# Substitutions in a minibinder against the receptor kinase XIAO

The starting design was a 64-residue minibinder whose two helices lay across the strands and neighbouring loops of its target, a sequence from the probable inactive leucine-rich repeat receptor kinase XIAO.

Target sequence: MFSGPISRGILALAQLKHLNVSFNQLTAIEVNNYFRSWSPLQVLDAQGNRLHGHLPVKLVNFERLAVINLAYNGLTGRIPMAYGLRLGRPWRILFLDDNFLSGRLPPQFNSSMVRIRGSLANNCLMCPINIPLCRGGQRLALGCISEIDGN

Starting design: MSSIDLSTPEGLAELRKKHAEQMALLEEAIEEAKGSDDFEDLKEILEEYSPSNAESFAAFLARQ

The predicted pose of the binder on its target:
């Protein structure tokens, strides 16, 4: 059973291409500003943990990252605007469903031209159902009581 | 916080459903990647990725 944060030292390992720590009790993902362009990380799966706080903006610094699965956590706050720049470049899988994310989507999420699959369902987002990642809907307002004033 | 209780049959059934949904979307991503310049690299990444399923997680819990 693994708990505590995913340390930035682990994410910076020069040979780590795939990190799958799904269904543990991890509480955070720590990313730093160091030489990100040489990281080989391609897959990050931490679904079903106890991650809280905001999505790490600096995930966009992993130039080879293609798969992100952070579904079923307690993540809050907005989806970073920078995530929009990575859709299809090279992100291909983005599972952020079943968290407590809120606010508006980065503009690129509205584009039919981006090659991305995944889900933003069951959050507290302003997520129109016509956007494919928004299929499945969002939590009822009562399930988002702590996020009501944030909009 | 995750609402899936993997110690119950209902929680495992929900994980099974979630896994099937994620696998379907992964298969779609592989098909879309066929149209991209970096397909051979993406194909390897996406085909090697397997989100966790109920059977693997139940076996993990049994060892705790």
């Amino acid at each position: 059973m693994f708990s505590g944060p995913i340390s930035r030292g682990i994410l910076a390992l020069a040979q780590l291409k795939h990190l799958n720590v799904s269904f543990n009790q991890l509480t955070a993902i720590e990313v730093n500003n160091y030489f990100r362009s040489w990281s080989p990380l391609q897959v990050l799966d931490a679904q079903g943990n106890r991650l809280h706080g905001h999505l790490p903006v600096k995930l966009v610094n992993f130039e080879r990252l293609a798969v992100i699965n952070l579904a079923y956590n307690g993540l809050t706050g907005r989806i970073p605007m920078a995530y929009g720049l990575r859709l299809g470049r090279p992100w291909r899988i983005l599972f952020l469903d079943d968290n407590f994310l809120s606010g508006r989507l980065p503009p690129q999420f509205n584009s039919s031209m981006v090659r991305i699959r995944g889900s933003l369902a069951n959050n507290c987002l302003m997520c129109p159902i016509n956007i494919p990642l928004c299929r499945g809907g969002q939590r009822l307002a009562l399930g988002c009581i702590s996020e009501i004033d944030g909009n | 916080m995750s609402s899936i209780d993997l110690s119950t049959p209902e929680g495992l059934a929900e994980l099974r459903k979630k896994h099937a949904e994620q696998m379907a979307l992964l298969e779609e991503a592989i098909e879309e990647a066929k149209g991209s310049d970096d397909f051979e690299d993406l194909k390897e990444i996406l085909e090697e990725y397997s989100p966790s399923n109920a059977e693997s997680f139940a076996a993990f819990l049994a060892r705790q």

Helix 1 ran from target Phe23 and Tyr72, past Phe95 and Ile93, to Arg115 and Arg117. The connecting loop passed target Arg92, and helix 2 returned over target Val43, Val67 and Asp45.

Each trial altered the incumbent, the best design so far, and was compared with it. All structures and outcomes described here were predicted by computation, and none was checked by experiment.

## Trial 1: K18W/G35D

Lys18 in helix 1 rested against target Tyr72 and formed a salt bridge with Asp98, while the backbone of Gly35, at the helix's end, hydrogen-bonded to target Arg115. The variant scored far below the incumbent and could not be placed reliably on the target. Tryptophan cannot pair with a carboxylate as lysine does, and aspartate is less free than glycine to turn the chain, so either could have been responsible.

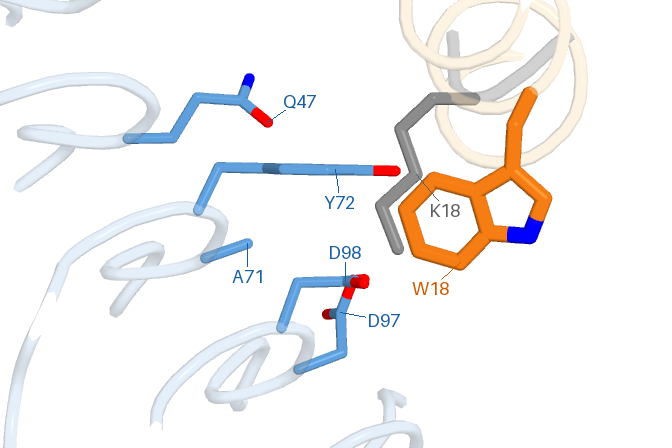
K18W laid onto the incumbent's pose near target Tyr72 and Asp98, with the old side chain gray, the new one orange and target residues blue. Throughout, dashed lines are the polar contacts of just the one model drawn; the text counts only contacts that most of the models share.

## Trial 2: E14P/Q22W

Both substitutions fell in helix 1, where Glu14 grazed target Tyr72 and Gln22 hydrogen-bonded to target Gln47 and Asn69 while lying on Phe95. The modelled interface deteriorated sharply. Trp22 pressed against target Gln47, Ala71 and Phe95 without those hydrogen bonds, and the binder shifted. The site probably suited a slim amide better than a bulky ring, although Pro14 may also have distorted the helix.

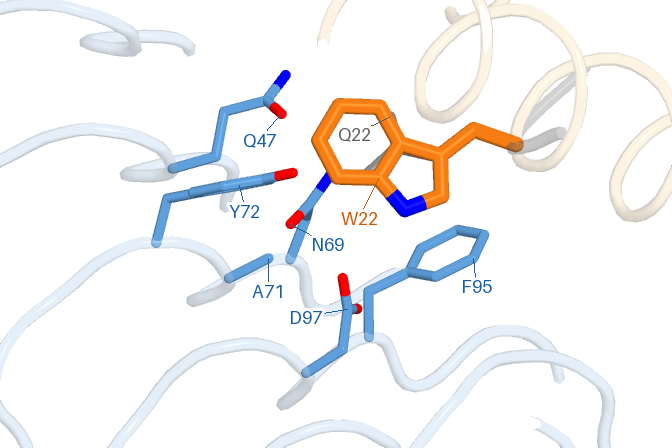
Q22W beside target Gln47, Asn69, Ala71 and Phe95.

## Trial 3: D38L/I45L

Asp38 in the connecting loop formed a salt bridge with target Arg92, and Ile45 in helix 2 sat against target Gln42 and Ala66. With leucine at both positions, the design scored far below the incumbent. No dependable binding arrangement emerged. Removing a negative charge beside an arginine was a plausible cause, but so was the altered branching at position 45.

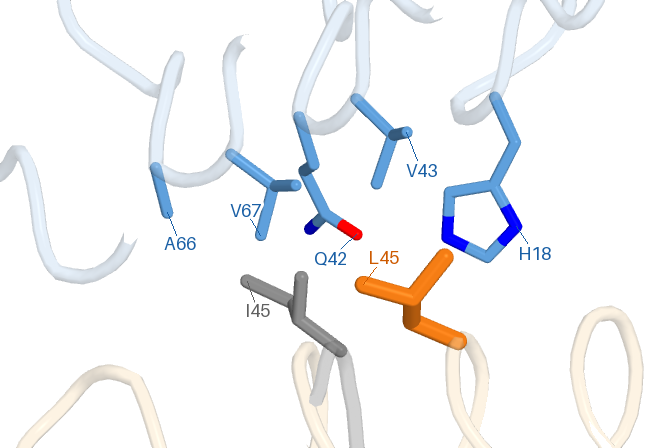
I45L near target Gln42, Val43, Ala66 and Val67.

## Trial 4: L25Y/G35E

Leu25 in helix 1 nestled among target Phe95, Arg117 and Gly118, and Gly35 made its backbone hydrogen bond to target Arg115. The modelled interface deteriorated greatly, leaving the binder's position uncertain. Tyrosine may have been too large for the space that leucine filled. However, this trial shared the loss of Gly35 with trial 1, so the glycine was also under suspicion.

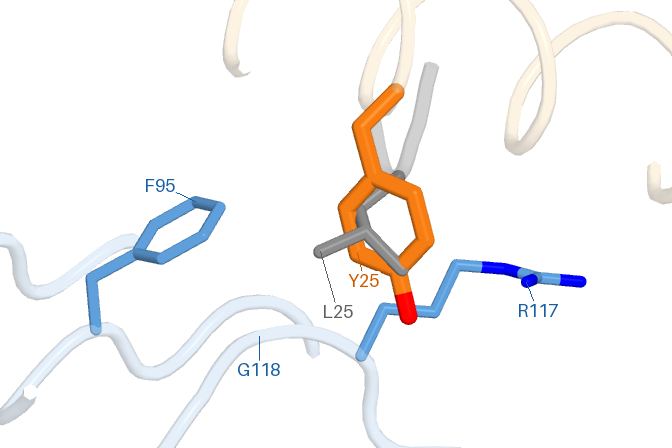
L25Y beside target Phe95, Arg117 and Gly118.

## Trial 5: E14Y/E32W

Glu14 only brushed target Tyr72, whereas Glu32, late in helix 1, formed a salt bridge with target Arg117 and a backbone hydrogen bond with Arg115. This variant scored below the incumbent. Tyr14 gained packing against target Tyr72 and a hydrogen bond to Asp98. Trp32 kept the backbone bond and leaned on target Arg115, but the salt bridge was gone, as was the contact between Leu25 and target Arg117. The losses around that arginine apparently outweighed the gains.

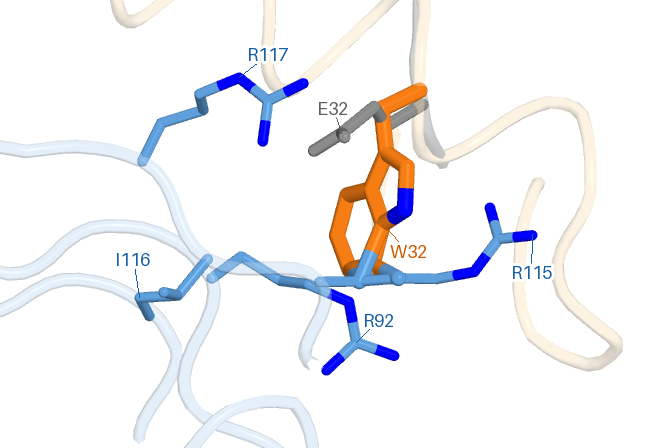
E32W near target Arg92, Arg115 and Arg117.

## Trial 6: I4L/D41E

Ile4 in the N-terminal loop lay against target Tyr72, and Asp41 in helix 2 had no lasting contact with the target. The result was about level with the incumbent, which was retained. Leu4 still met target Tyr72, and Glu41 just reached target Gln42. Both substitutions conserved the side chain's chemistry, which probably explained the tolerance.

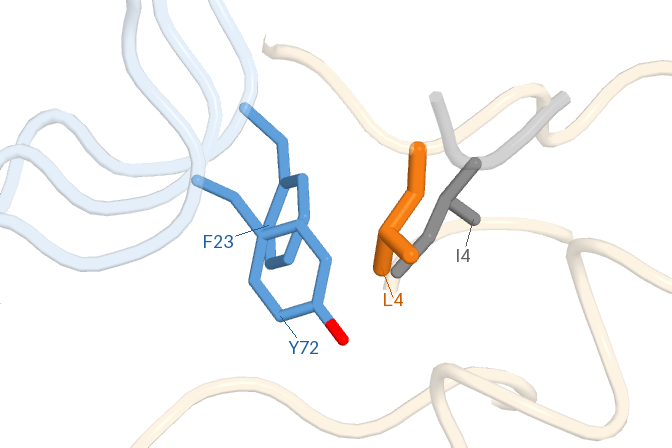
I4L near target Phe23 and Tyr72.

## Trial 7: E32D/Y49R

Glu32 paired with target Arg117, while Tyr49 in helix 2 covered target Val43, Asp45 and Val67 and hydrogen-bonded to Asp45 and Asn69. The pair of substitutions scored far below the incumbent. Asp32 preserved its salt bridge and Arg49 made a new one with target Asp45, but the tyrosine's packing and its bond to target Asn69 vanished, and the binder moved. A charge pair seemed poor compensation for a ring over the valines.

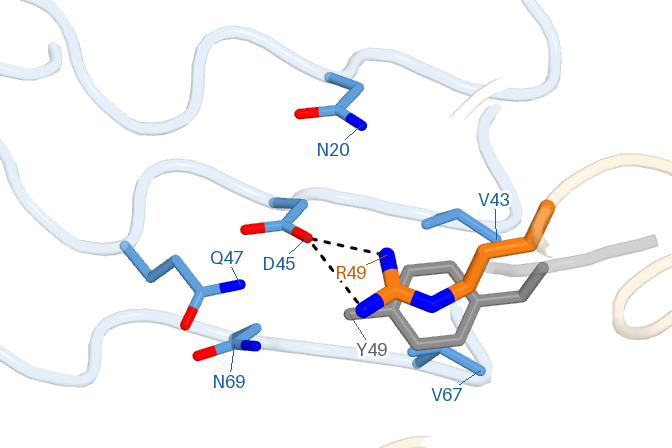
Y49R among target Val43, Asp45, Val67 and Asn69.

## Trial 8: E32P/Q64F

Glu32 engaged target Arg115 and Arg117, and the C-terminal Gln64 made glancing contact with target Met1. The modelled interface deteriorated severely, and no trustworthy placement was found. Proline was the likelier cause, since it lacks both the acidic group and the backbone amide hydrogen that helps hold a helix together.

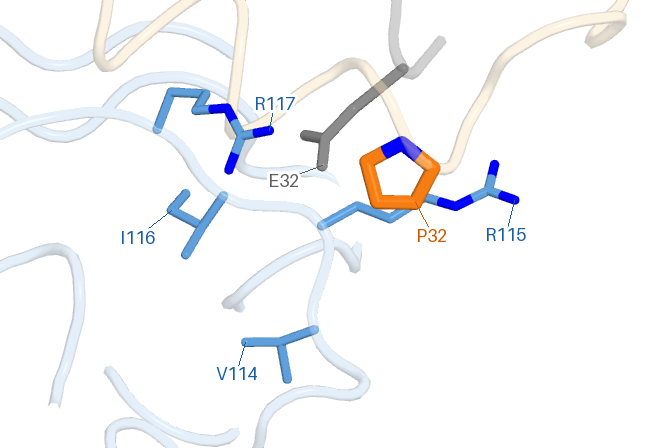
E32P laid onto the incumbent's pose near target Arg115 and Arg117.

## Trial 9: L46D/S52W

In helix 2, Leu46 leaned on target Arg92, and Ser52 hydrogen-bonded to target Ser22 while touching Phe23. The variant scored far below the incumbent, with a pose too uncertain to interpret. Aspartate may have put a charge where nonpolar packing was needed, despite the nearby arginine, or tryptophan may have overfilled the serine's space.

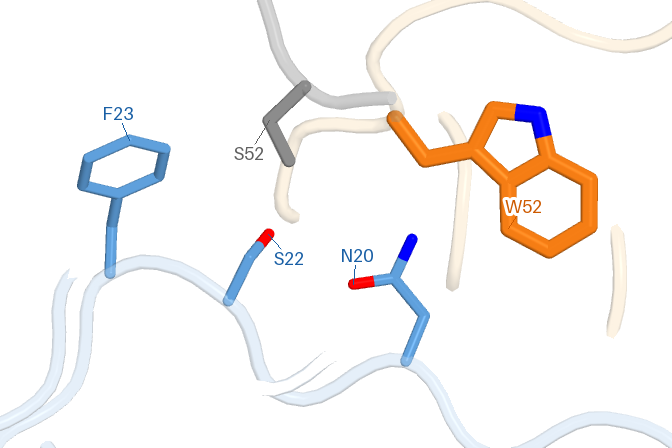
S52W laid onto the incumbent's pose near target Asn20, Ser22 and Phe23.

## Trial 10: L26I/F57H

Leu26 in helix 1 contacted target Ile93, and Phe57 in helix 2 contacted target Phe23. The variant scored about the same as the incumbent and was not adopted. Ile26 maintained the packing, whereas His57 no longer held steadily to the target. The aromatic contact at position 57 therefore appeared dispensable in this background.

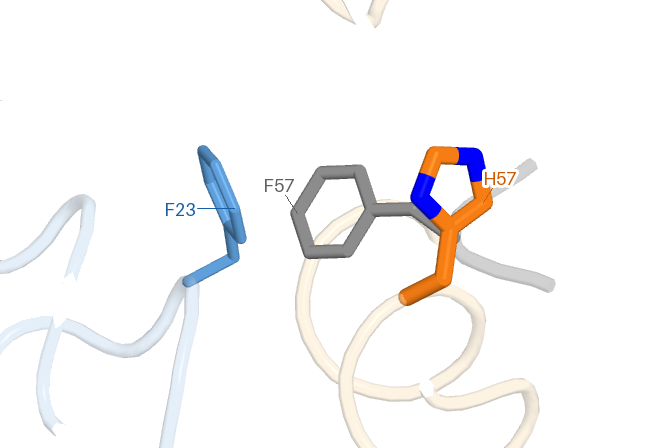
F57H beside target Phe23.

## Trial 11: I4L/L6F

Within the N-terminal loop, Ile4 touched target Tyr72 and Leu6 had no consistent partner on the target. Replacing them made no appreciable difference, and the incumbent stayed. Leu4 and Phe6 both lay against target Tyr72, so the added contact brought no evident benefit, perhaps because it came from a flexible segment.

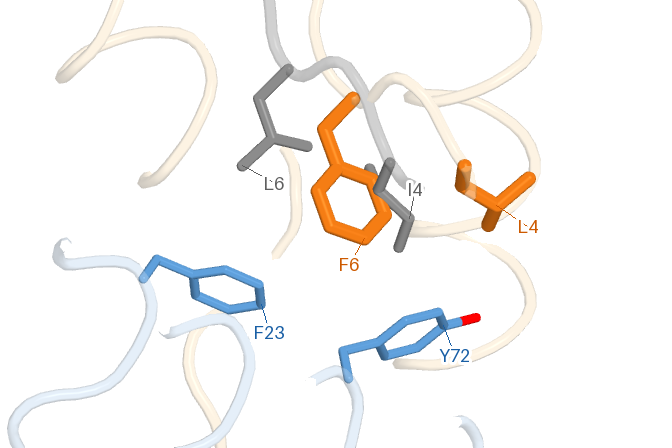
I4L/L6F near target Phe23 and Tyr72.

## Trial 12: E28A/Y49L

Glu28 in helix 1 formed a salt bridge with target Arg117, and Tyr49 spanned the target's valines, Asp45 and Asn69. A large deterioration of the modelled interface followed. In the shifted pose, Ala28 hardly reached target Arg117 and Leu49 retained only target Val67. Hydrophobicity alone seemed insufficient at position 49, though the lost salt bridge could also have contributed.

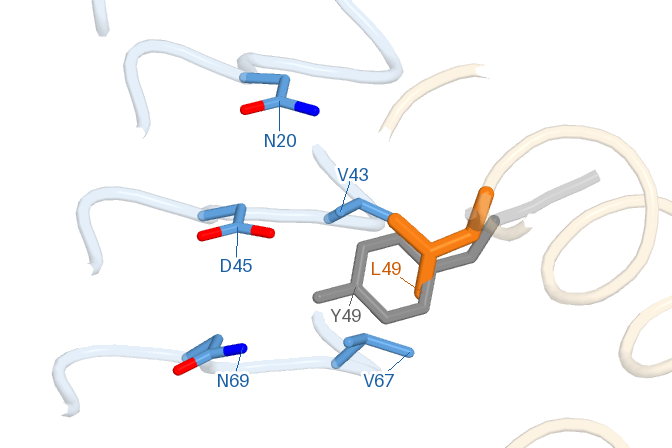
Y49L among target Val43, Asp45, Val67 and Asn69.

## Trial 13: M1Q/E48N

The binder's Met1 brushed target Gly74 and Phe100, and Glu48 in helix 2 brushed target His18. The modelled interface improved, and M1Q/E48N became the incumbent. Gln1 made no persistent contact, and Asn48 still only grazed target His18.

Elsewhere, Ile4 reached target Phe23, Ala54 met target Ser22, and the Ser50 backbone bonded to target Asn20. Ser52 let go of target Ser22 and Phe23, and Gly35 of target Arg115. The benefit may have been indirect, since the new side chains' own contacts did not explain it.

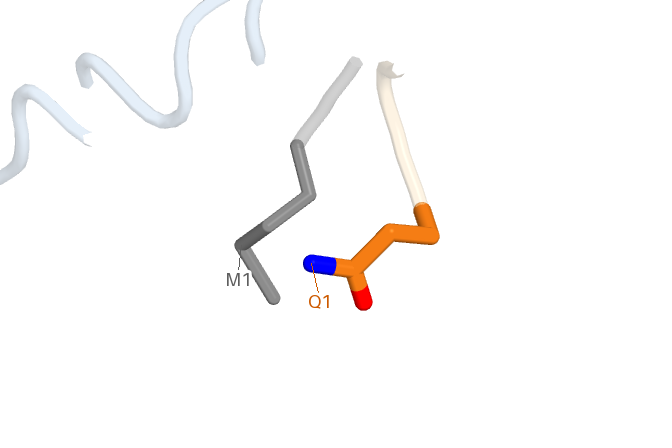
M1Q, with the old binder laid onto the new pose and no target residue close enough to draw.

## Trial 14: F39E/Y49F

Phe39 in the connecting loop had no regular contact with the target, while Tyr49 hydrogen-bonded to target Asp45 and Asn69 from its seat over Val43 and Val67. The design scored far below the incumbent. The binder shifted, Glu39 found no partner, and Phe49 merely skimmed target Val43 and Asp45. Because phenylalanine lacks only tyrosine's hydroxyl, this suggested that the hydrogen bonds held the ring in place, although Y49F was not tested alone.

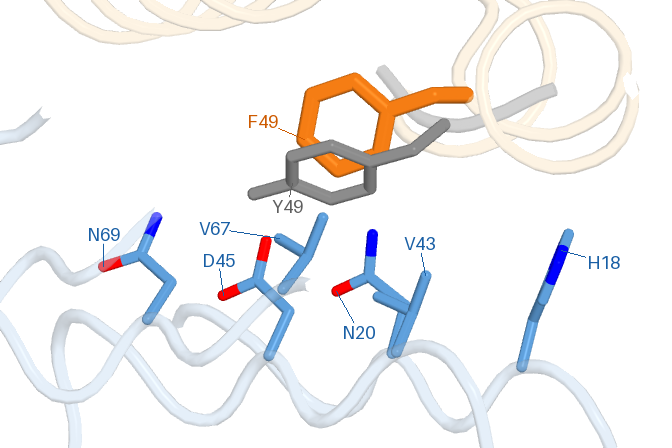
Y49F among target Val43, Asp45, Val67 and Asn69.

## Trial 15: E14L/Q22K

Glu14 lay at the fringe of target Tyr72, and Gln22 bonded to target Gln47 while resting on Phe95. Here the modelled interface deteriorated markedly. Leu14 did not engage the target. Lys22 stayed on target Phe95 and traded the hydrogen bond for a salt bridge with Asp97, while the N-terminal loop lost packing against target Phe23 and Phe100. As in trial 2, a neutral amide appeared preferable at position 22, but both trials also removed Glu14.

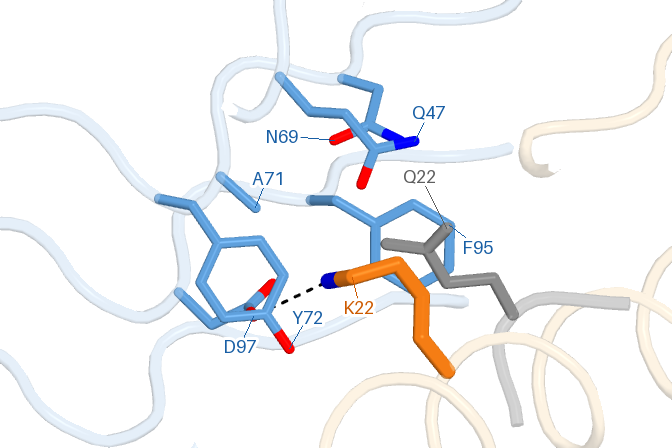
Q22K near target Gln47, Phe95 and Asp97.

## Trial 16: S36L/F60L

Ser36 in the connecting loop lightly touched target Arg92 and Arg115. In this incumbent's model, Phe60 in helix 2 sat against target Ile10, Leu16 and Leu19. The variant scored far below the incumbent. Leu36 settled against target Arg115, Leu60 kept only target Leu16, and Tyr49 parted from target Val67. Reduced packing may have outweighed the gains, which included a salt bridge from Glu44 to target Lys17.

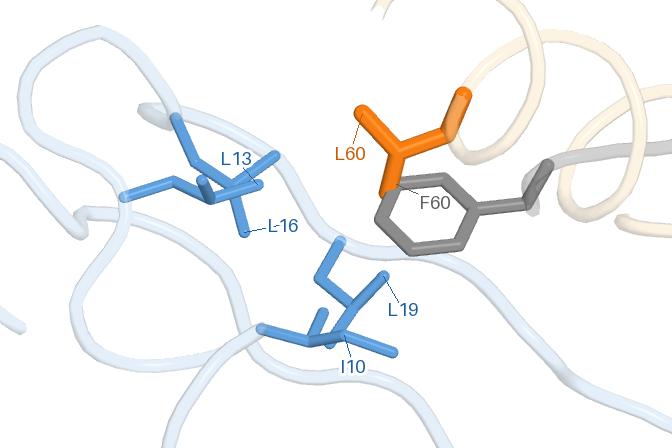
F60L near target Ile10, Leu13, Leu16 and Leu19.

## Trial 17: F39E/N53L

Phe39 had no stable target partner, and the backbone of Asn53 in helix 2 hydrogen-bonded to target Asn20. This variant scored above the incumbent and replaced it. In a shifted pose, Glu39 formed salt bridges with target Arg92 and Arg115, while Leu53 lightly touched target Asn20, Asp45, Gln47 and Asn69. Leu15 also reached target Tyr72, and Ser52 bonded to target His18.

An acid between arginines was a plausible source of the gain. Yet Glu39 had made no such bridges alongside Y49F in trial 14, so its value probably depended on the pose, which Leu53 may have helped to set.

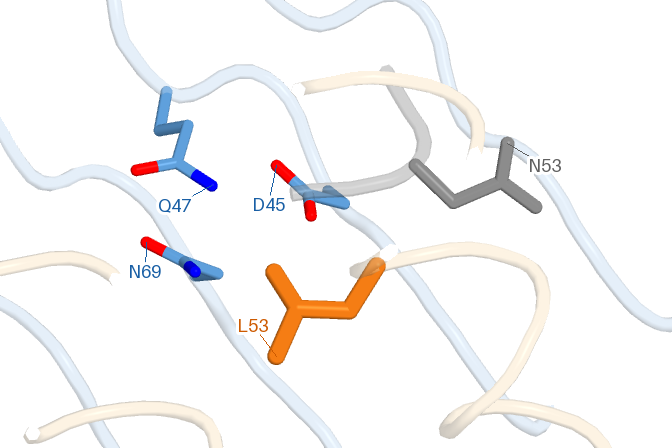
N53L near target Asp45, Gln47 and Asn69, with the old binder laid onto the new pose.

## Trial 18: F60T/R63A

Near the end of helix 2, Phe60 now lay against target Phe23, and Arg63 hydrogen-bonded to that residue's backbone. The modelled interface deteriorated steeply. Neither Thr60 nor Ala63 held on to the target, the binder moved, and the salt bridges from Lys18 to target Asp98 and from Glu39 to target Arg92 broke. This end of the helix may have steadied the whole pose.

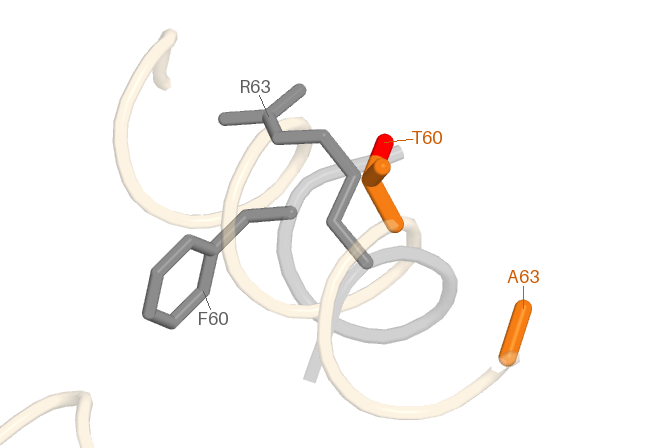
F60T/R63A, with the old binder laid onto the new pose and no target residue close enough to draw.

## Trial 19: Q1M/E39D

Gln1 had no sustained target contact, and Glu39 bridged target Arg92 and Arg115. The variant scored roughly level with the incumbent, which was kept. The restored Met1 grazed target Gly74 and Phe100, and Asp39 maintained the bridges, although Lys18 lost its pairing with target Asp98. Charge seemed to matter more than length at position 39, and Gln1 did not appear essential.

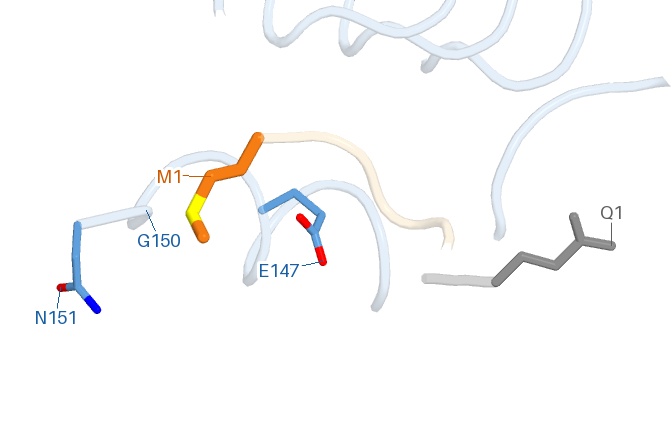
Q1M, with the old binder laid onto the new pose and target Glu147, Gly150 and Asn151 drawn.

## The final design

The best design came from trial 17 and carried M1Q/F39E/E48N/N53L. It scored far above the starting design, and its interface was predicted with confidence.

Final sequence: QSSIDLSTPEGLAELRKKHAEQMALLEEAIEEAKGSDDEEDLKEILENYSPSLAESFAAFLARQ

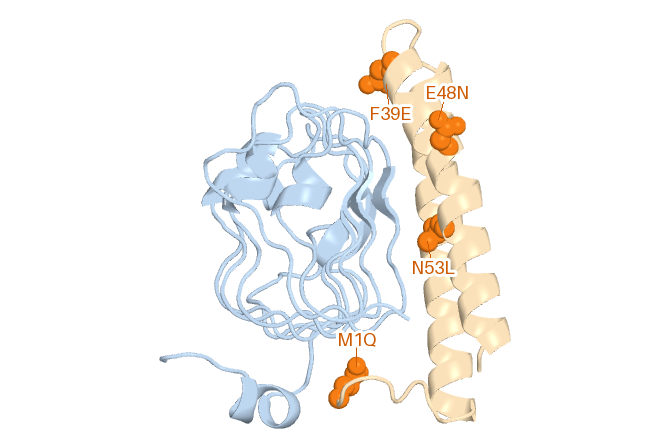
The final complex, with the target pale blue, the binder pale orange and side chains that differ from the start as orange spheres.

## What the target wants from a binder

On the target's strands, the predictions favoured side chains that combined packing with hydrogen bonding: Tyr49 over target Val43 and Val67, bonded to Asp45 and Asn69, and Gln22 on target Phe95, bonded to Gln47 and Asn69. Aliphatic residues flanked them, with Leu25 on target Phe95, leucine or isoleucine at position 26 on target Ile93, and Ile45 by target Ala66.

Toward the target's arginines, the predictions favoured acids: Glu28 and Glu32 for target Arg117, and glutamate or aspartate at position 39 for target Arg92 and Arg115. At the opposite end, they favoured keeping Lys18 beside target Tyr72 and Asp98, and Phe60 and Arg63 by target Phe23.

Since substitutions came in pairs, the individual cautions remained inferences. The predictions argued against proline in helix 1, large aromatics at positions 18, 22, 25, 32 and 52, acids in place of Gly35 or Leu46, and arginine, leucine or phenylalanine in place of Tyr49. They did not favour a new salt bridge when it displaced well-fitted hydrogen bonds or packing.